User: Which surface of the target does this minibinder cover?

Expert: It lies across several helices and adjoining loops of mitochondrial CCA tRNA nucleotidyltransferase 1. All structures and effects on binding here are computational judgments from a model's view of the interface, not measurements.

User: Here is the target: MILGLPVNGSLEELKRVWKNAQHRNPKPMTILSALFRGPDDVNKLDLRVKISREEKNLGLFLVKHRRDLRKADDEADSLKPFRDYIIDSREPDVQSRICELLKYQGEEQLLAEMEKWSIPRFPVSGHDLRKMGITSGKEIGAILQTLRDLWKKSGYQIDKDELLKDVKNL

And the 69-residue starting binder: MSEALRKFRDFVRRFIRNVKISDPARRRKSNRKARETDEELARARGASGEILFEIFLGYVEIPIEFGFN

Computed backbone of the complex, before any changes:
């Protein structure tokens, strides 16, 4: 055990993650997370030593997603799963955590693309729907969700006018 | 030493130096002798942390190939 933390087998994960991330300015918690087996290890560390909320949230995020949130091999945009995750999230700093996940996974080219990416703004508002005569807040919310899903499926490319074109048929 | 390695070393050193003390009886008995003992324990934990960081360096900087062929 190192610092009271469980050590993963022959430290292979730690070595792999260090090899992946060392030249990409990783946050220290990104490296340390290679030693965590699950969220309980993050919580045990937090009981023993002083870590920031940001550090704890990063450790929990990496342990949860390091294996199952991955680039899309069957999409033109390999980053699509990560972009959708960021757009759907309500938490602050999610793009920063996704960048740390890409360092952890060794995805250097995708990291550079994600670092340049500005989160696109969904181009339709409730005001736009009210101008079209749709007055129920419940109906407005349902239509906005449908349009948001279409917009995401398009790769964030459909503009306001195109999204609104068929609203009356929804 | 690379910047990433220095940041990780400093991060790990912070853990050892800042281990939480959760014994309420010891907090209430913070007289001079008790504080001196706590300072000695903190210093010993700091020295242990340097040794553990050196072991970590051995895992990440030296290839584990052990070639005893």

What does the binder substitution R45E do?

Expert: Binder R45 sits in a loop, with unknown contacts because the starting design cannot be placed reliably. R45E scores above the start and becomes the baseline. The glutamate makes no consistent target contact, so contacts don't explain the gain.

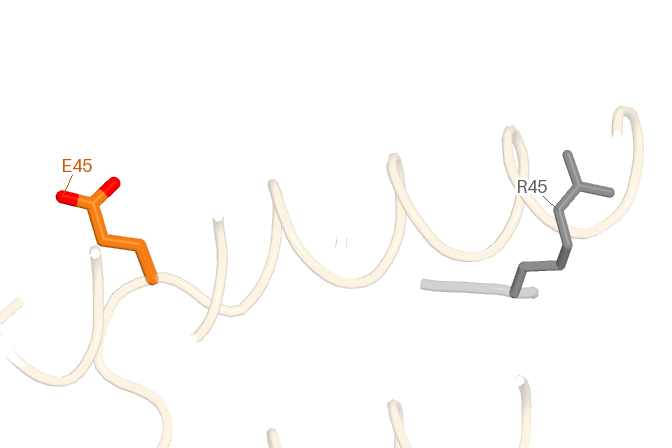
R45E, with the old side chain gray and the new one orange; target residues, blue in close-ups, are too distant to appear here. Only one of the repeated predictions is pictured each time, with dashes for its possible hydrogen bonds; the discussion ignores those that don't recur across predictions.

User: And L5R?

Expert: Binder L5, in helix 1, rests against target W18. The variant underperforms in silico and has no dependable placement. A charged side chain probably suits the tryptophan ring less well here than leucine does.

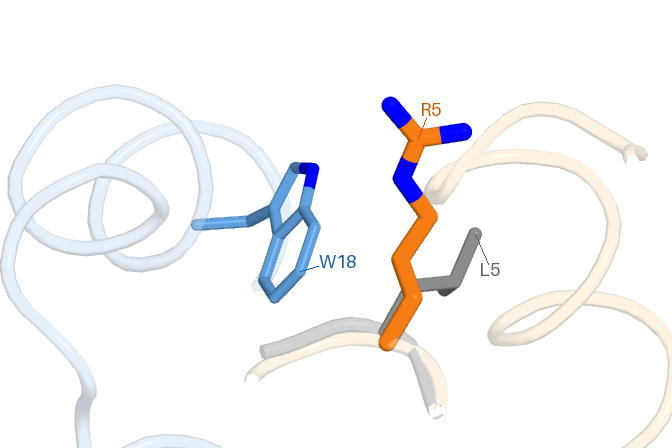
L5R beside target W18.

User: What about F53L/P63Q?

Expert: Both are in helix 3, where F53 packs against target L14, W18 and I31, and P63 grazes target R48. The pair is computed to be unfavorable, leaving the binding mode uncertain. Leucine may cover that nonpolar patch less fully, though either substitution could be responsible.

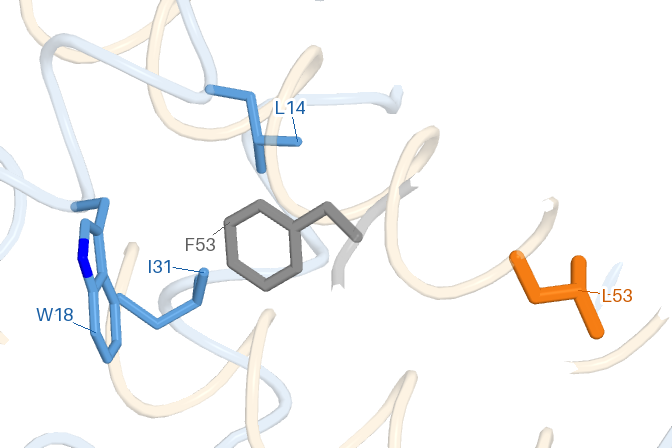
F53L overlaid on the baseline pose, with target L14, W18 and I31.

User: How does E3D/A4I/L5S/L57I fare?

Expert: Binder E3 has no regular partner, A4 meets target W18, Q22 and P26, L5 meets W18, and L57 meets target L35. The variant scores below the baseline and finds no clear position. Serine may give up useful packing on W18, but its effect isn't isolated.

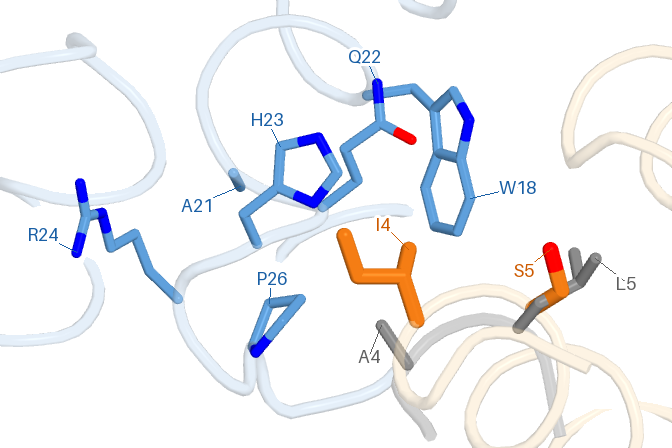
A4I/L5S overlaid on the baseline pose, with target residues including W18, Q22 and P26.

User: What happens with F15L/G67V?

Expert: F15, in helix 1, contacts target L32, L45, V49 and I51, while G67, in helix 3, has no lasting contact. This variant outperforms in silico, and both substitutions carry forward. The binder shifts: L15 keeps only V49, V67 reaches target K44 and L45, and binder R14 hydrogen-bonds to the target K50 backbone. Valine plausibly supplies packing surface that glycine lacks, though the smaller residue at 15 may also help.

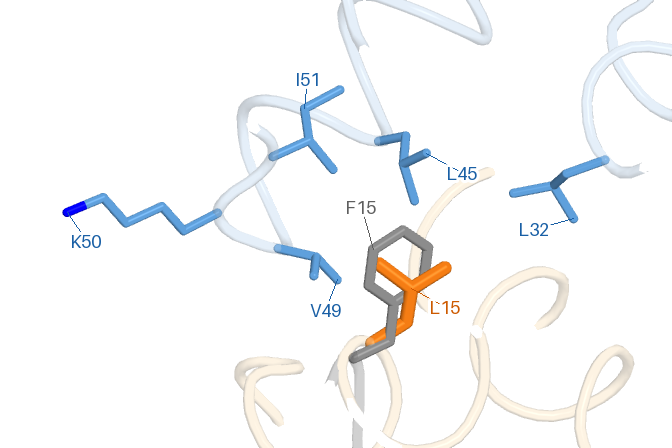
F15L among target L32, L45, V49, K50 and I51.

User: And K7Y/E61L?

Expert: Binder K7 hydrogen-bonds to target N25, and E61 brushes target M1. The variant is expected to be a much weaker binder, with no trustworthy pose. Losing lysine's flexible hydrogen-bond donor is one possible cause.

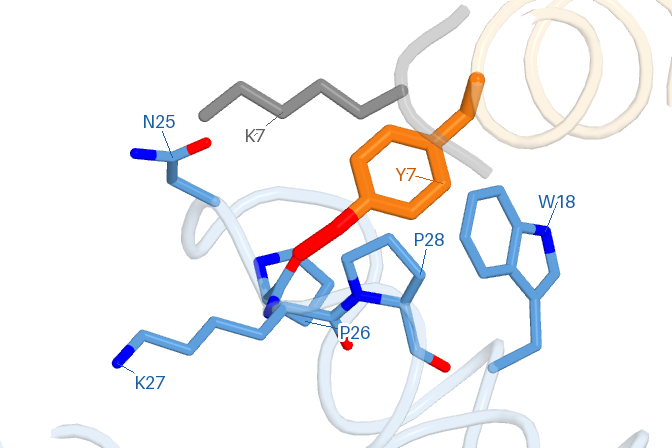
K7Y near target W18, N25, P26, K27 and P28.

User: What about L5K/L15Q/E54K/E65D?

Expert: Binder L5, L15 and E65 lie against target W18, V49 and L3 respectively, and E54 forms a salt bridge with target K15. The variant scores far below the baseline and cannot be placed with confidence. Likely liabilities are polar groups replacing the leucines and a positive charge facing K15.

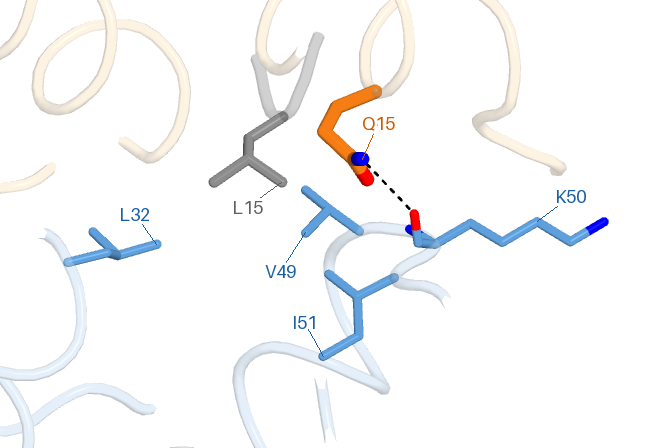
L15Q with target L32, V49, K50 and I51.

User: How about A4S/L5N/F8V/E65K?

Expert: In helix 1, A4 touches target W18 and P26, L5 touches W18, and F8 covers target P28, I31 and L32. Binder E65 meets target L3. The combination is computed to be strongly unfavorable, and no definite pose emerges. Making helix 1's contact face less hydrophobic may be the cause, although the charge reversal could contribute.

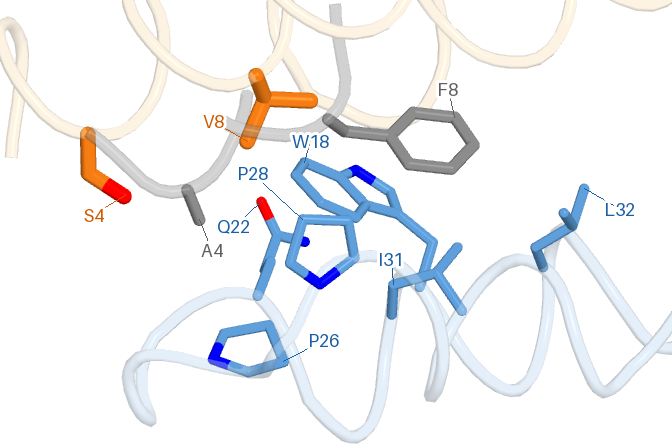
F8V/A4S overlaid on the baseline pose, with target residues including W18, P26, P28 and I31.

User: What does P63L/V67L do?

Expert: In this baseline, binder P63 has no persistent contact, and V67 sits against target K44 and L45. The pair is computed to be favorable and becomes the baseline. L63 packs against target L32, while L67 meets target V49 and hydrogen-bonds through its backbone to target R48. Binder K7 and K20 gain hydrogen bonds to the target backbone at P26 and D46, though R14 loses its bond to K50. Replacing proline may steady helix 3 while adding nonpolar contact, but neither substitution is tested alone.

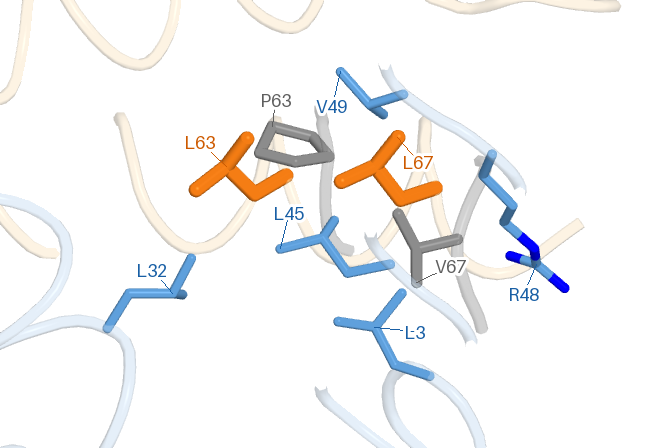
P63L/V67L, with the earlier binder overlaid on the new pose, near target L3, L32, L45, R48 and V49.

User: And V60Y/F68Y?

Expert: Binder V60 contacts target L14, and the F68 backbone hydrogen-bonds to target R48. This variant underperforms in silico. Y60 spreads over target L14, L32 and L35, but Y68 loses the hydrogen bond and only skims L35, R37, D41 and R48. The added bulk and hydroxyl groups may fit this leucine-rich surface poorly.

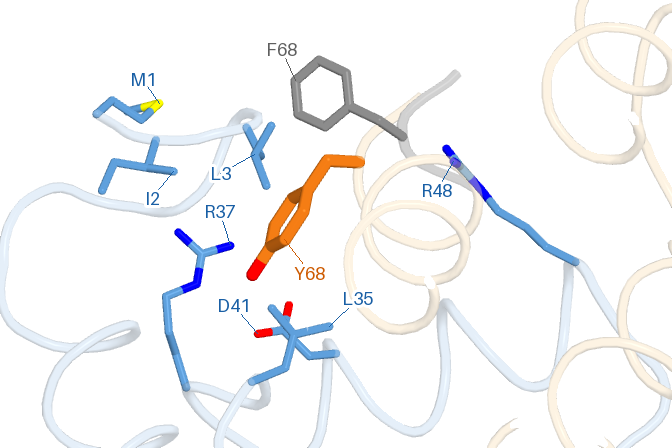
F68Y with target residues including L35, R37, D41 and R48.

User: What about F8A/F11K/V19I/F53Y?

Expert: Binder F8 and F11 share target P28, and F11 also reaches L32. V19 lightly touches target R48 and V49, and F53 lies against target K15 and W18. The variant scores far below the baseline, with its placement unresolved. Stripping two aromatic rings from helix 1 is a plausible cause, so F53Y cannot be judged separately.

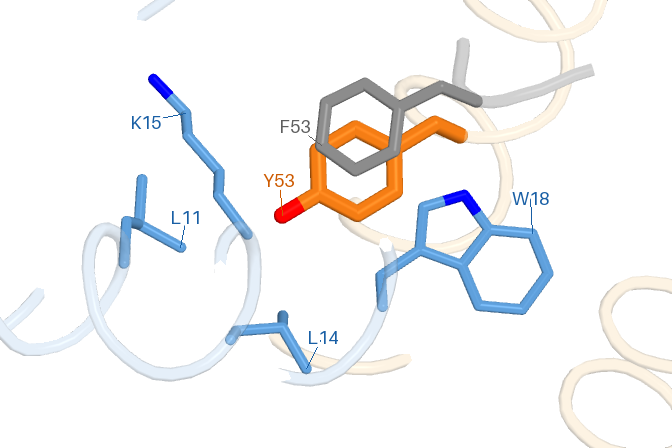
F53Y beside target L11, L14, K15 and W18.

User: How does A4M/F8I fare?

Expert: Binder A4 contacts target W18, Q22 and P26, and F8 contacts P28. The variant scores about level with the baseline and isn't carried forward. M4 keeps those partners and adds target I31, while I8 retains P28. Both positions seem to tolerate some other hydrophobic side chains, at least together.

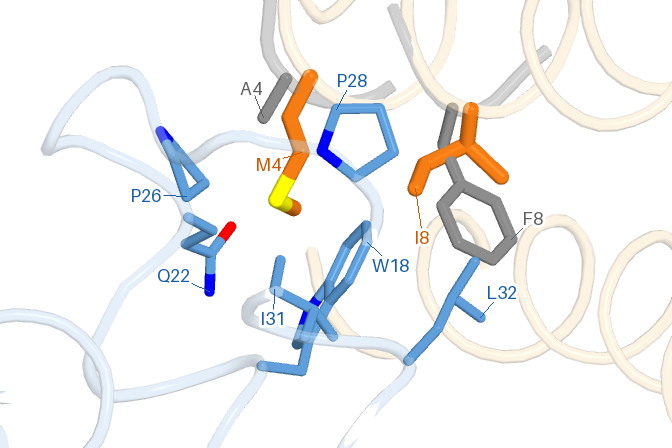
A4M/F8I with target W18, Q22, P26, P28, I31 and L32.

User: And R14I/K20V?

Expert: Binder R14 forms a salt bridge with target E55. K20, in a loop, lies along target L47 to K50 and hydrogen-bonds to the backbones of D46 and R48. The variant is expected to be a weaker binder. I14 has no steady partner, and V20 keeps only the backbone-to-backbone bond with R48. Short, nonpolar side chains presumably cannot replace these long, charged ones.

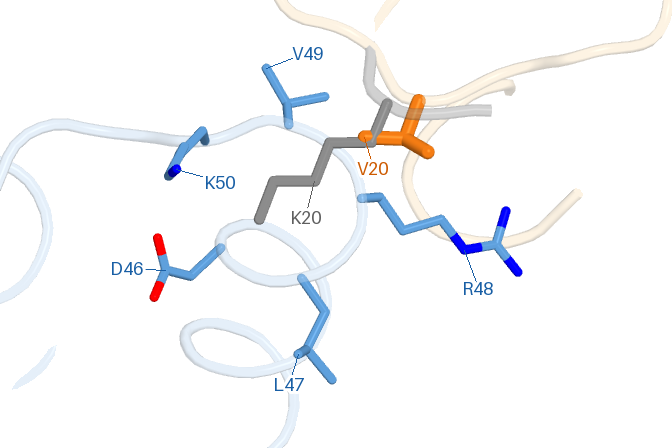
K20V beside target D46, L47, R48, V49 and K50.

User: What happens with S2G/V19I/L67V/N69Q?

Expert: Binder S2 has no regular contact, V19 grazes target R48 and V49, and N69 grazes R48. L67 packs against V49, with its backbone bonded to R48. The variant outperforms in silico and becomes the baseline. V67 now meets target L45 and R48, I19 remains a light contact, and G2 and Q69 have no consistent partners. Binder F8 gains target I31 and L32, and F11 gains M29, while some other contacts lapse, including K20's bond to D46. Helix 1 may seat better, but no single substitution can take the credit.

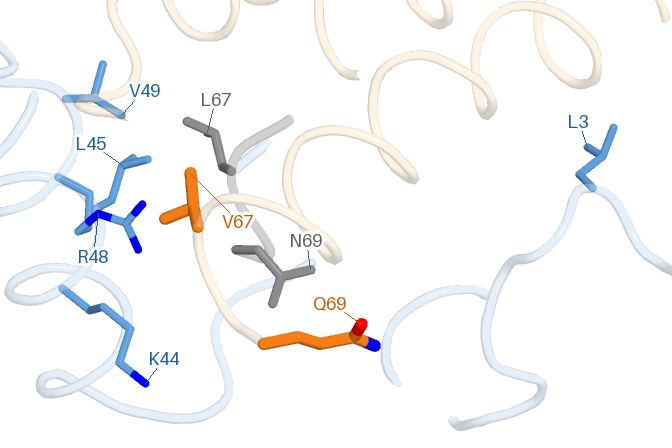
L67V/N69Q near target L3, K44, L45, R48 and V49.

User: What about I19V/V67W?

Expert: Binder I19 brushes target R48 and V49, and V67 rests on L45 and R48. The pair scores below the baseline. V19 packs against V49, and W67 reaches target L35, F36 and L45, but the binder shifts: F8 loses target I31, and F11 loses M29 and E55. Tryptophan's bulk may be accommodated at helix 1's expense.

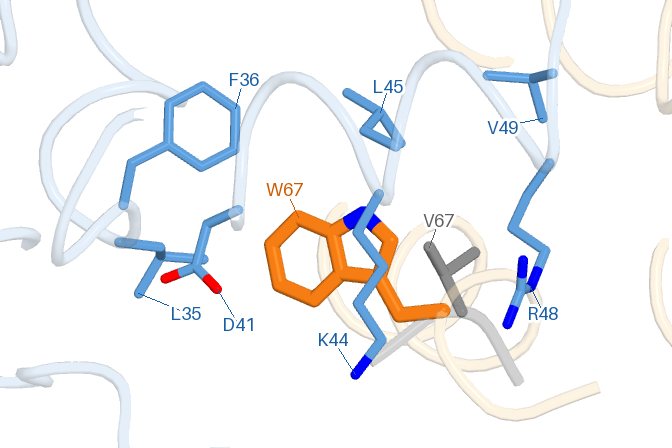
V67W with target residues including L35, F36, L45 and R48.

User: And F11L/K20E/I64F/V67E?

Expert: Binder F11 covers target P28, M29, L32 and E55, and K20 hydrogen-bonds to target L47 and R48. I64 contacts target L5, P6 and L35, and V67 contacts L45 and R48. The variant underperforms in silico by a wide margin. In a shifted pose, F64 finds a broad nonpolar patch, but binder L11 keeps only P28, neither new glutamate holds a contact, and the salt bridge from E54 to target K15 breaks. Glutamate probably cannot replace lysine's hydrogen-bond donor or valine's nonpolar surface.

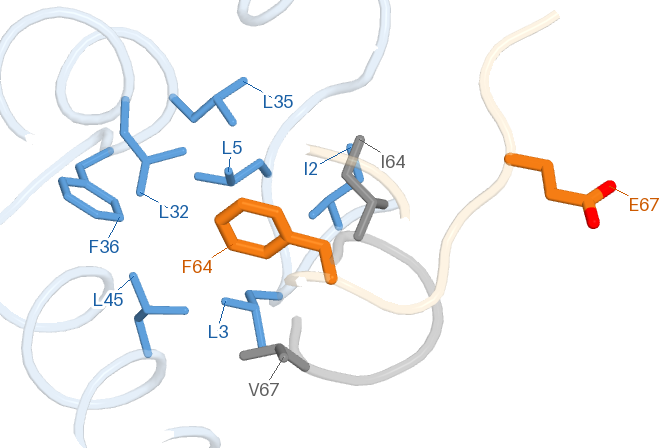
I64F/V67E among target residues including L3, L5, L32, L35, F36 and L45.

User: Which design comes out best overall?

Expert: The one carrying S2G/F15L/V19I/R45E/P63L/G67V/N69Q, which scores far above the start and has a confidently predicted interface.

Its sequence is: MGEALRKFRDFVRRLIRNIKISDPARRRKSNRKARETDEELARAEGASGEILFEIFLGYVEILIEFVFQ

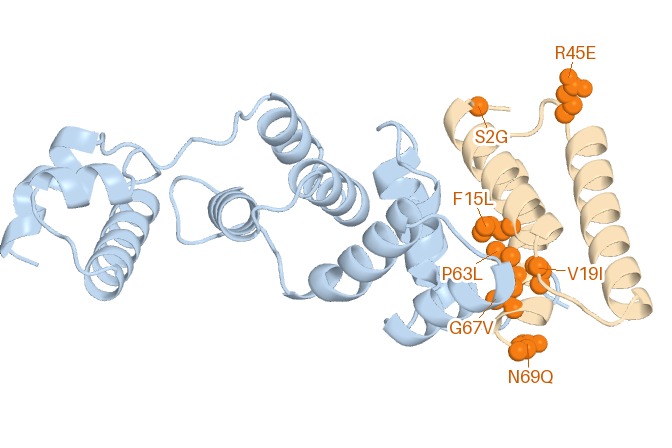
The final complex, with the target pale blue, the binder pale orange and side chains that differ from the start as orange spheres.

User: So what does this target want from a binder?

Expert: The predictions favor two helices with hydrophobic contact faces. On helix 1, binder A4 and L5 meet target W18, F8 and F11 cover the patch around P28 and L32, and L15 meets V49. On helix 3, F53 lies against target L14 and W18, while V60, I64 and F68 gather around target L35. Medium aliphatic side chains appear to suit binder positions 63 and 67.

The favored design also keeps polar anchors: binder K7 to target N25, R14 to E55, E54 to K15, and K20 to the backbone around L47 and R48.

The predictions disfavor arginine at binder position 5. From combined substitutions, and so less certainly, they also argue against making the hydrophobic faces polar, removing or reversing the anchoring charges, placing tyrosines at 60 and 68 together, and putting tryptophan or glutamate at 67.